# Nanobody variants against a bacterial DUF1871 family protein

The target was a bacterial DUF1871 family protein.

Target sequence: MSEHLDRAKALQKAIQKILIDEWDPIGVGDIPEAEDEYDSYVPEIYKMLISRKPKHELFEYLWWLETEHMGLTGDRQRTEIFAERLCNLAE

Starting nanobody, numbered sequentially along the chain: QVQLQESGGGLVQAGGSLRLSCAASGRTVSKLTMGWYRQAPGKEREFVATIYRMGFALYADSVKGRFTISRDNAKNTVYLQMNSLKPEDTAVYYCAAVVKLSVRDYFKPSGYDYWGQGTQVTVSS

Predicted complex (target, then binder):
């Protein structure tokens, strides 16, 4: 019985849904061809959550993705909300 | 400051192809979000394609599958490859760039700070 694998898949799926359905900083969540756009970020976020990294480290990763990687102006308050939302998945 | 110079426009028959170039100066294209817009006579300027700093590309529905935006960092140039051209693609095509794009504003001309002068594309039947 692979209960550990099932829980890992569920957490990764929850991360994936938050990224495309809620976080979605480019604004492409309604575009079918872009539904996997943020999937490459899921592994690092998953690692941070299972390692119980503090919310601040998750915030800094999301902020870097938005401002340096994607080249967006960013909205710090919005990014804080999603850092907290993602951290809460591991509780 | 960023300066943009389009080239590659011209007259082409329907079904043909063109490649537009946008040469940038003043900043490397790898540090910019860049896009293409077009404006037909009597119409508003409309979104065609955008390429983000990390290489993700978005397209207007009307051009998906026919147009490809790409970037050549060595030449500091962004391209728009236009295949299967239609008379409806006739327009002046503008290159646009911005250092930091406001979240969710890829489709808005007001999201871009720098613009080229435009290059005419005419597609005949």
């Amino acid at each position: 019985m692979s209960e550990h694998l099932d829980r890992a898949k569920a957490l990764q799926k929850a991360i994936q849904k938050i990224l495309i359905d809620e976080w979605d900083p480019i604004g492409v969540g309604d575009i079918p061809e872009a539904e996997d756009e943020y999937d490459s970020y899921v592994p690092e976020i998953y690692k941070m959550l299972i390692s119980r990294k503090p919310k601040h480290e998750l915030f800094e990763y999301l902020w870097w993705l938005e401002t340096e990687h994607m080249g967006l102006t960013g909205d710090r308050q919005r990014t804080e909300i999603f850092a907290e939302r993602l951290c809460n998945l591991a509780e | 400051q960023v300066q943009l110079q389009e080239s590659g426009g011209g007259l082409v028959q329907a079904g043909g192809s063109l490649r537009l170039s946008c040469a940038a100066s003043g900043r490397t294209v790898s540090k910019l979000t860049m896009g293409w817009y077009r404006q037909a006579p009597g119409k508003e300027r409309e979104f065609v394609a955008t390429i983000y700093r990390m290489g993700f590309a978005l397209y207007a529905d009307s051009v998906k599958g026919r147009f490809t935006i790409s970037r050549d960092n060595a030449k500091n140039t962004v391209y728009l490859q236009m295949n299967s051209l239609k008379p409806e693609d006739t327009a002046v095509y503008y290159c646009a760039a911005v250092v930091k794009l406001s979240v969710r504003d890829y489709f808005k001309p007001s999201g871009y700070d720098y613009w080229g002068q435009g290059t005419q594309v005419t597609v005949s039947s």

All structures and binding outcomes here are computational predictions, and none was measured in an assay.

## CDR3 at the target's I26 loop

The first trial made the mutation Y106R in the nanobody's CDR3, where the tyrosine only grazed target I26, G27 and I31. The predicted effect was stronger binding, and the variant became the parent sequence, the basis for further mutations. R106 lay against target G27 and hydrogen-bonded to the backbone of I26 and G27, probably because arginine's long, donor-rich side chain suits exposed loop carbonyls. Elsewhere, binder M54 gained contact with target I26 but lost its backbone hydrogen bond to H69, and binder F56 reached target V28.

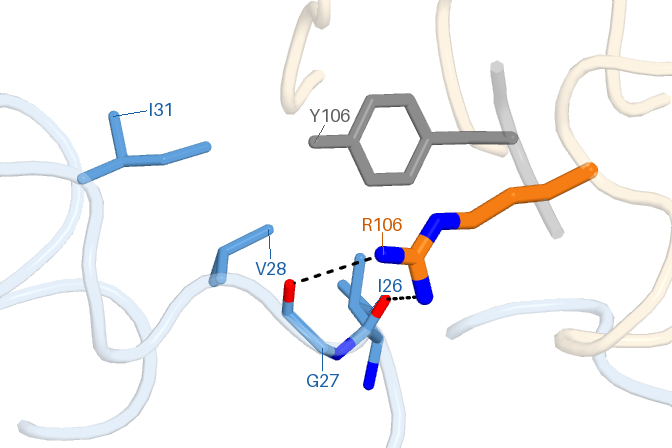
Y106R beside target I26, G27, V28 and I31, with the old side chain in gray, the new one in orange and target residues in blue. In every panel, a dashed line is a polar contact in that particular model; some don't hold up in repeat predictions, and the text doesn't count them.

## CDR2 and CDR3 around target M70 to T73

Trial 2 combined M54A/K100R. In CDR2, M54 had touched target I26, H69 and M70, while K100 in CDR3 had lain along target T67 and G71 to T73 and formed a salt bridge with E68. The variant was predicted to bind far worse. No reliable complex emerged, so the cause could have been the lost methionine bulk, the broader arginine tip or both.

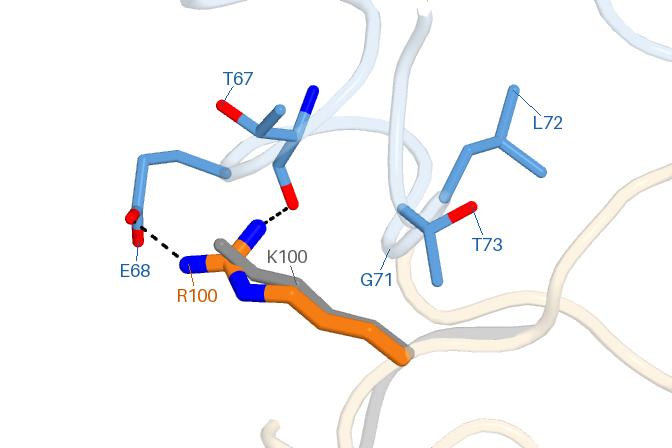
K100R with target T67, E68 and G71 to T73.

Trial 3 tested Y52Q in CDR2, replacing a ring that rested on target I26 and L72. The mutation greatly weakened predicted binding, and the nanobody could not be placed with confidence. A flexible, polar amide was presumably a poor partner for those two aliphatic side chains.

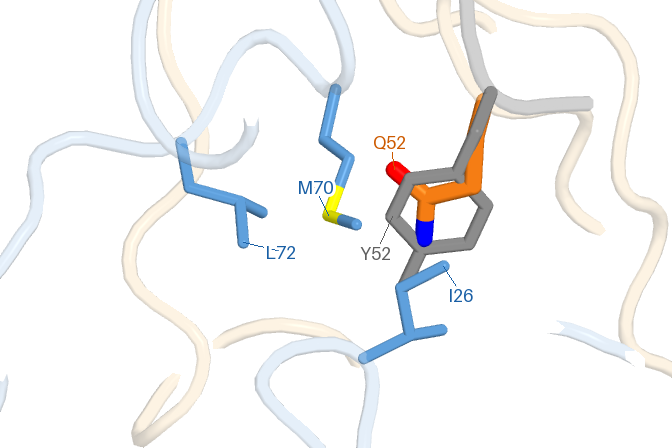
Y52Q with target I26, M70 and L72.

Trial 4, Y52A, cut the same side chain back to a methyl group. The expected effect was much weaker binding, again without a dependable structure. Alanine is nonpolar but was probably too short to span target I26 and L72.

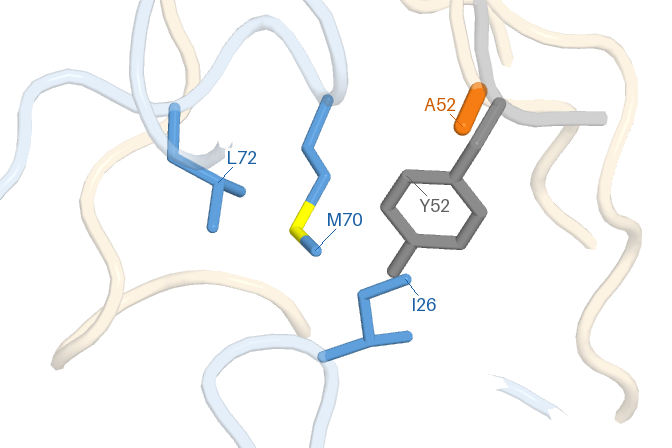
Y52A with target I26, M70 and L72.

Trial 5 introduced S102D at a CDR3 serine that just brushed target T73. The variant was predicted to bind better and became the parent sequence. D102 made the same marginal contact, so the contacts did not explain the gain.

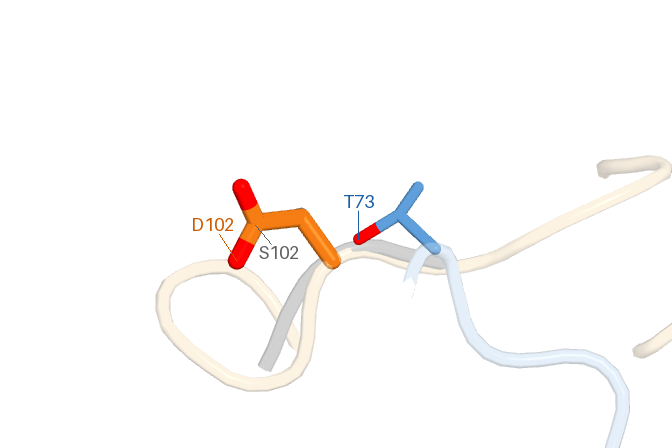
S102D beside target T73.

Trial 6 paired V99S/K100L. V99 had scarcely met target G71, whereas K100 had reached from target T73 to T67 and E68. The pair weakened computed binding. S99 remained peripheral, and L100 kept target G71 to T73 but lost T67 and the E68 salt bridge. Losing lysine's reach and charge was a plausible cause, although neither mutation was tested alone.

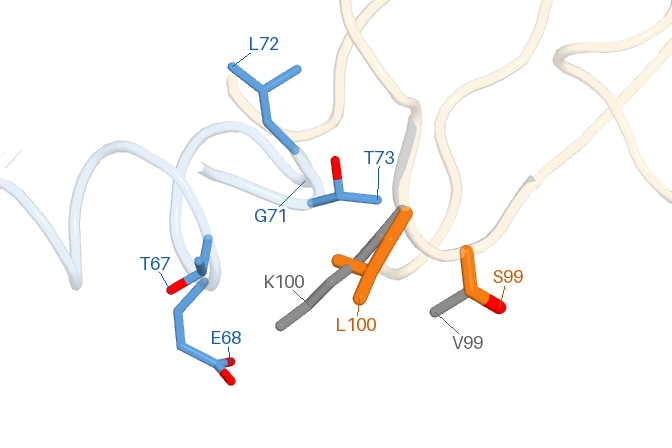
V99S/K100L with target T67, E68 and G71 to T73.

Trial 7, Y52F, removed the hydroxyl from the ring lying on target I26 and L72. Predicted binding was about the same, and the parent sequence kept tyrosine. F52 retained both contacts, suggesting that the ring did the work and the hydroxyl added little.

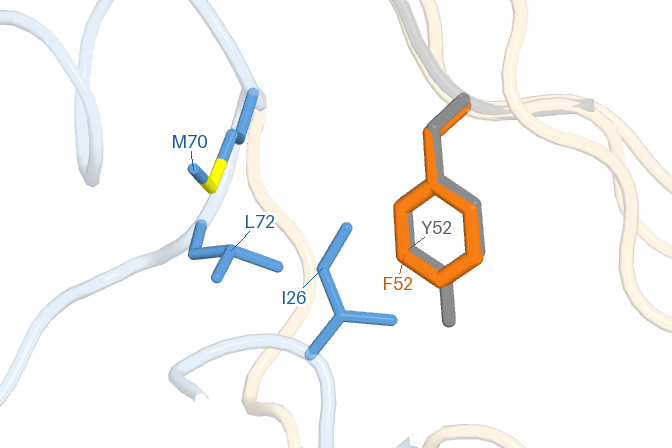
Y52F with target I26, M70 and L72.

Trial 8 made K31S/M54V. K31 in CDR1 had no lasting target contact, while M54 had touched target I26, H69 and M70. The variant was expected to bind about as well and was not carried forward. S31 made no stable contact either, and V54 kept H69 and M70. Binder positions 54 and 56 both lost target I26, and binder R53 lost its salt bridge to target E68. A smaller hydrophobic residue apparently sufficed at 54, at least in this pairing.

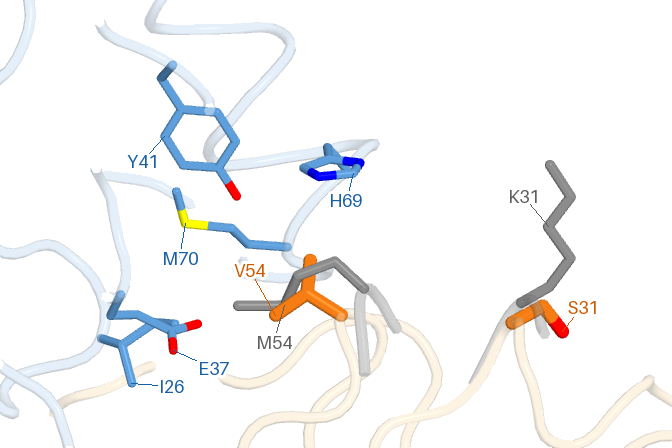
K31S/M54V with target I26, E37, Y41, H69 and M70.

Trial 9, Y52W, enlarged the ring that met target I26 and L72. The mutation weakened modelled binding. W52 kept I26 but lost L72, which suggested that the site suited a single six-membered ring better than the bulkier indole.

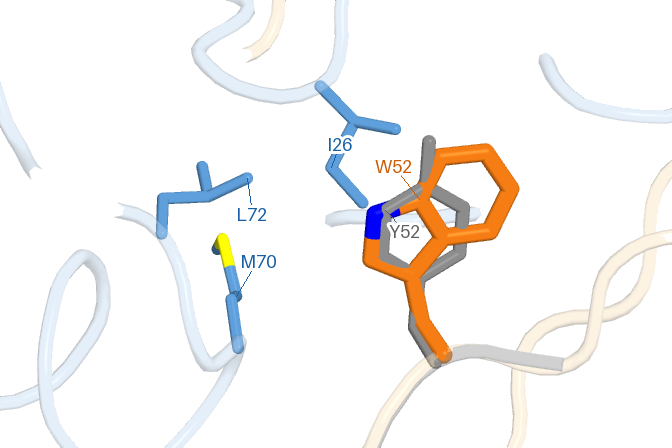
Y52W with target I26, M70 and L72.

Trial 10 combined M54K/V99T, changing the methionine against target I26, H69 and M70 and the valine near target G71. The predicted effect was far weaker binding, with no trustworthy arrangement of the complex. Placing a charge in a largely nonpolar contact may have been costly, but V99T could also have contributed.

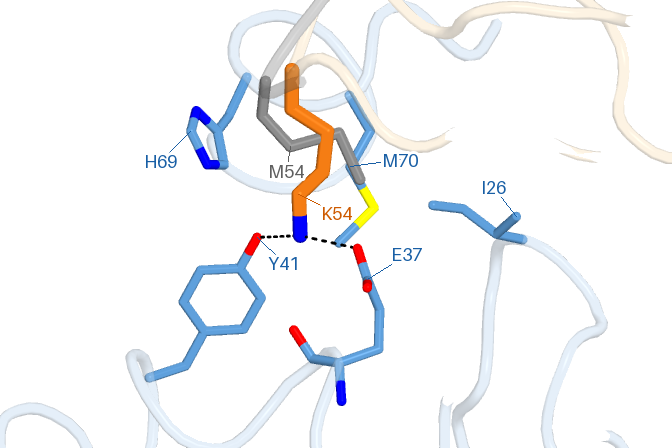
M54K with target I26, E37, Y41, H69 and M70.

## The helix end at target E68

Trial 11 made R53L/L101T. In CDR2, R53 had touched target G71 and held E68 through both a salt bridge and a hydrogen bond to its backbone. In CDR3, L101 had paired its backbone with those of target G71 and T73. The variant was predicted to bind far worse.

L53 lay against target M70 and G71 but lost both bonds to E68. T101 preserved the backbone pairing and added contact with target L72, while binder K100 traded its packing against target T67 for a hydrogen bond to that residue's backbone. Leaving E68 without a partner at position 53 may have hurt, though the two mutations' effects could not be separated.

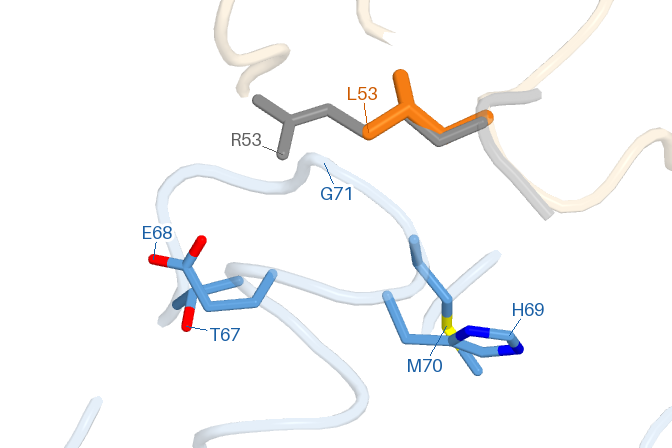
R53L beside target T67 to G71.

Trial 12 changed only that arginine, the partner of target E68 and G71, through R53H. The mutation weakened predicted binding. H53 kept the hydrogen bond to the E68 backbone and touched M70 and G71, but formed no salt bridge. Binder M54 and K100 gained hydrogen bonds to the backbones of target H69 and T67, respectively. The small, mostly neutral ring apparently offered too little packing to offset what arginine had supplied.

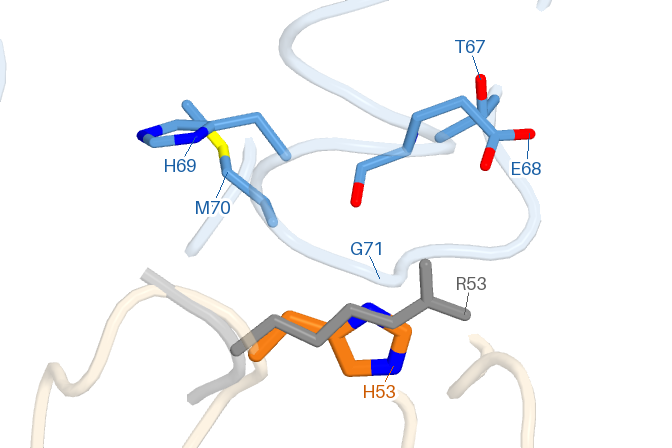
R53H beside target T67 to G71.

Trial 13, T33V/R53Y, replaced the same arginine along with a CDR1 threonine that skimmed target M70 and G71. The computed effect was stronger binding, and both mutations entered the parent sequence.

V33 settled against target G71, while Y53 spread across target E68 to G71 and made a backbone-to-backbone hydrogen bond with M70. Binder M54 regained its backbone bond to target H69 and lost contact with I26. Broad aromatic packing over the helix end may have outweighed the missing salt bridge, but neither mutation could be credited alone.

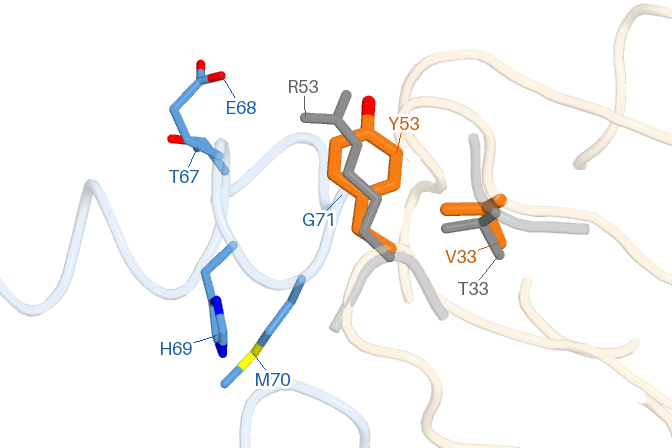
T33V/R53Y beside target T67 to G71.

## The contacts at target T73 and E37

Trial 14, K100S, shortened the lysine that ran along target T67 and G71 to T73 and paired with E68. The variant was predicted to bind worse. S100 touched only T73. As with leucine, the loss suggested that this position benefited from both a long carbon chain and a charged tip.

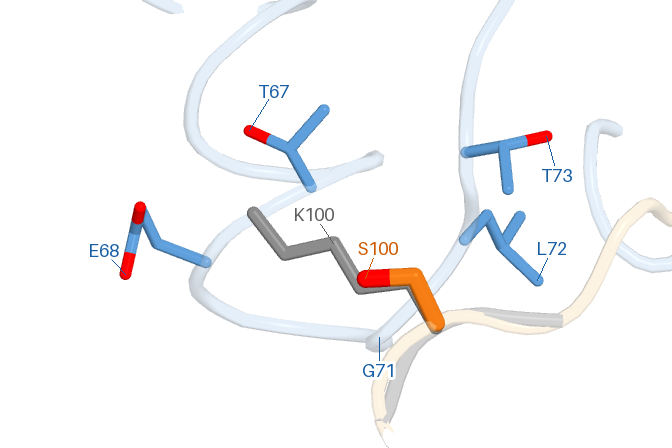
K100S with target T67, E68 and G71 to T73.

Trial 15 tested F56N in CDR2, where the ring had nestled among target I26, V28, A34 and E37. The mutation sharply weakened predicted binding. N56 touched only E37, forming a hydrogen bond with it, and binder Y53 lost its backbone bond to target M70. The new polar contact probably could not replace a ring covering a mostly hydrophobic patch.

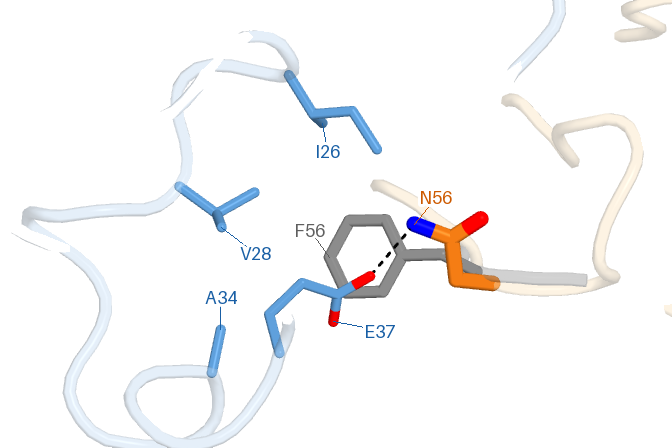
F56N with target I26, V28, A34 and E37.

Trial 16, D102Q, replaced the aspartate at the fringe of target T73. The expected effect was weaker binding, even though Q102 made fuller contact with T73. Aspartate's advantage over both serine and glutamine might reflect its charge or an influence on loop shape, but the contacts left this unresolved.

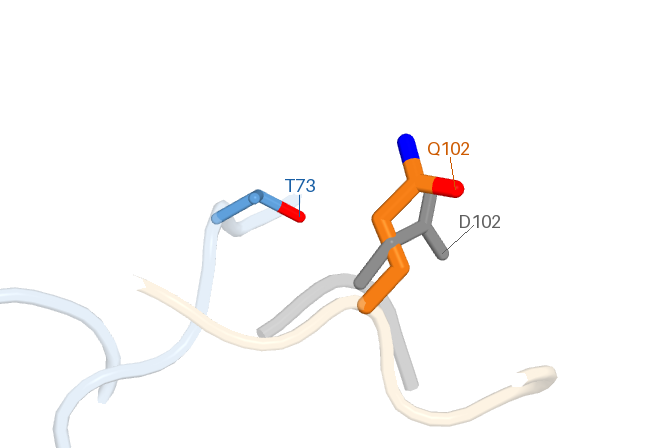
D102Q beside target T73.

Trial 17 made L101H at the residue whose backbone bonded to target G71 and T73. The variant was predicted to bind worse. H101 kept those bonds, binder K100 gained a hydrogen bond to the target T67 backbone, and binder V103 gained contact with target L72. Nothing in these contacts accounted for the decline.

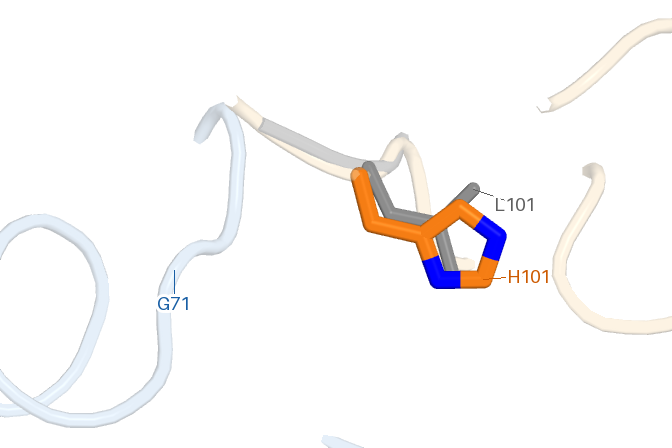
L101H beside target G71.

## The interface as a whole

The best design came from trial 13 and carried T33V/R53Y/S102D/Y106R. It was predicted to bind far better than the starting nanobody, and its interface was modelled with confidence.

Final sequence: QVQLQESGGGLVQAGGSLRLSCAASGRTVSKLVMGWYRQAPGKEREFVATIYYMGFALYADSVKGRFTISRDNAKNTVYLQMNSLKPEDTAVYYCAAVVKLDVRDRFKPSGYDYWGQGTQVTVSS

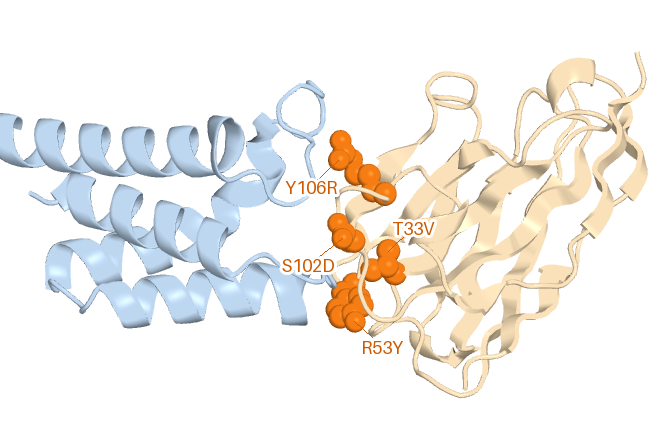
The whole final complex, with the target in pale blue, the binder in pale orange and side chains that differ from the start as orange spheres.

The predictions favored a binder that covered the target's hydrophobic patches and hydrogen-bonded to its exposed backbone. In CDR2, that meant tyrosine or phenylalanine at 52 against target I26 and L72, and phenylalanine at 56 against target I26, V28, A34 and E37. At the target's helix end, they favored tyrosine at binder position 53 together with valine at 33, and a hydrophobic residue such as methionine or valine at 54.

In CDR3, they favored lysine at 100 reaching target E68, leucine at 101 with its backbone paired to target G71 and T73, aspartate at 102, and arginine at 106 bonding to the backbone of the target's I26 loop.

They argued against alanine, glutamine or tryptophan at binder position 52, histidine alone at 53, a small polar residue at 56, shorter neutral residues at 100, histidine at 101 and glutamine at 102. R53L, M54A, M54K and K100R also warranted caution, although each was seen only alongside another mutation.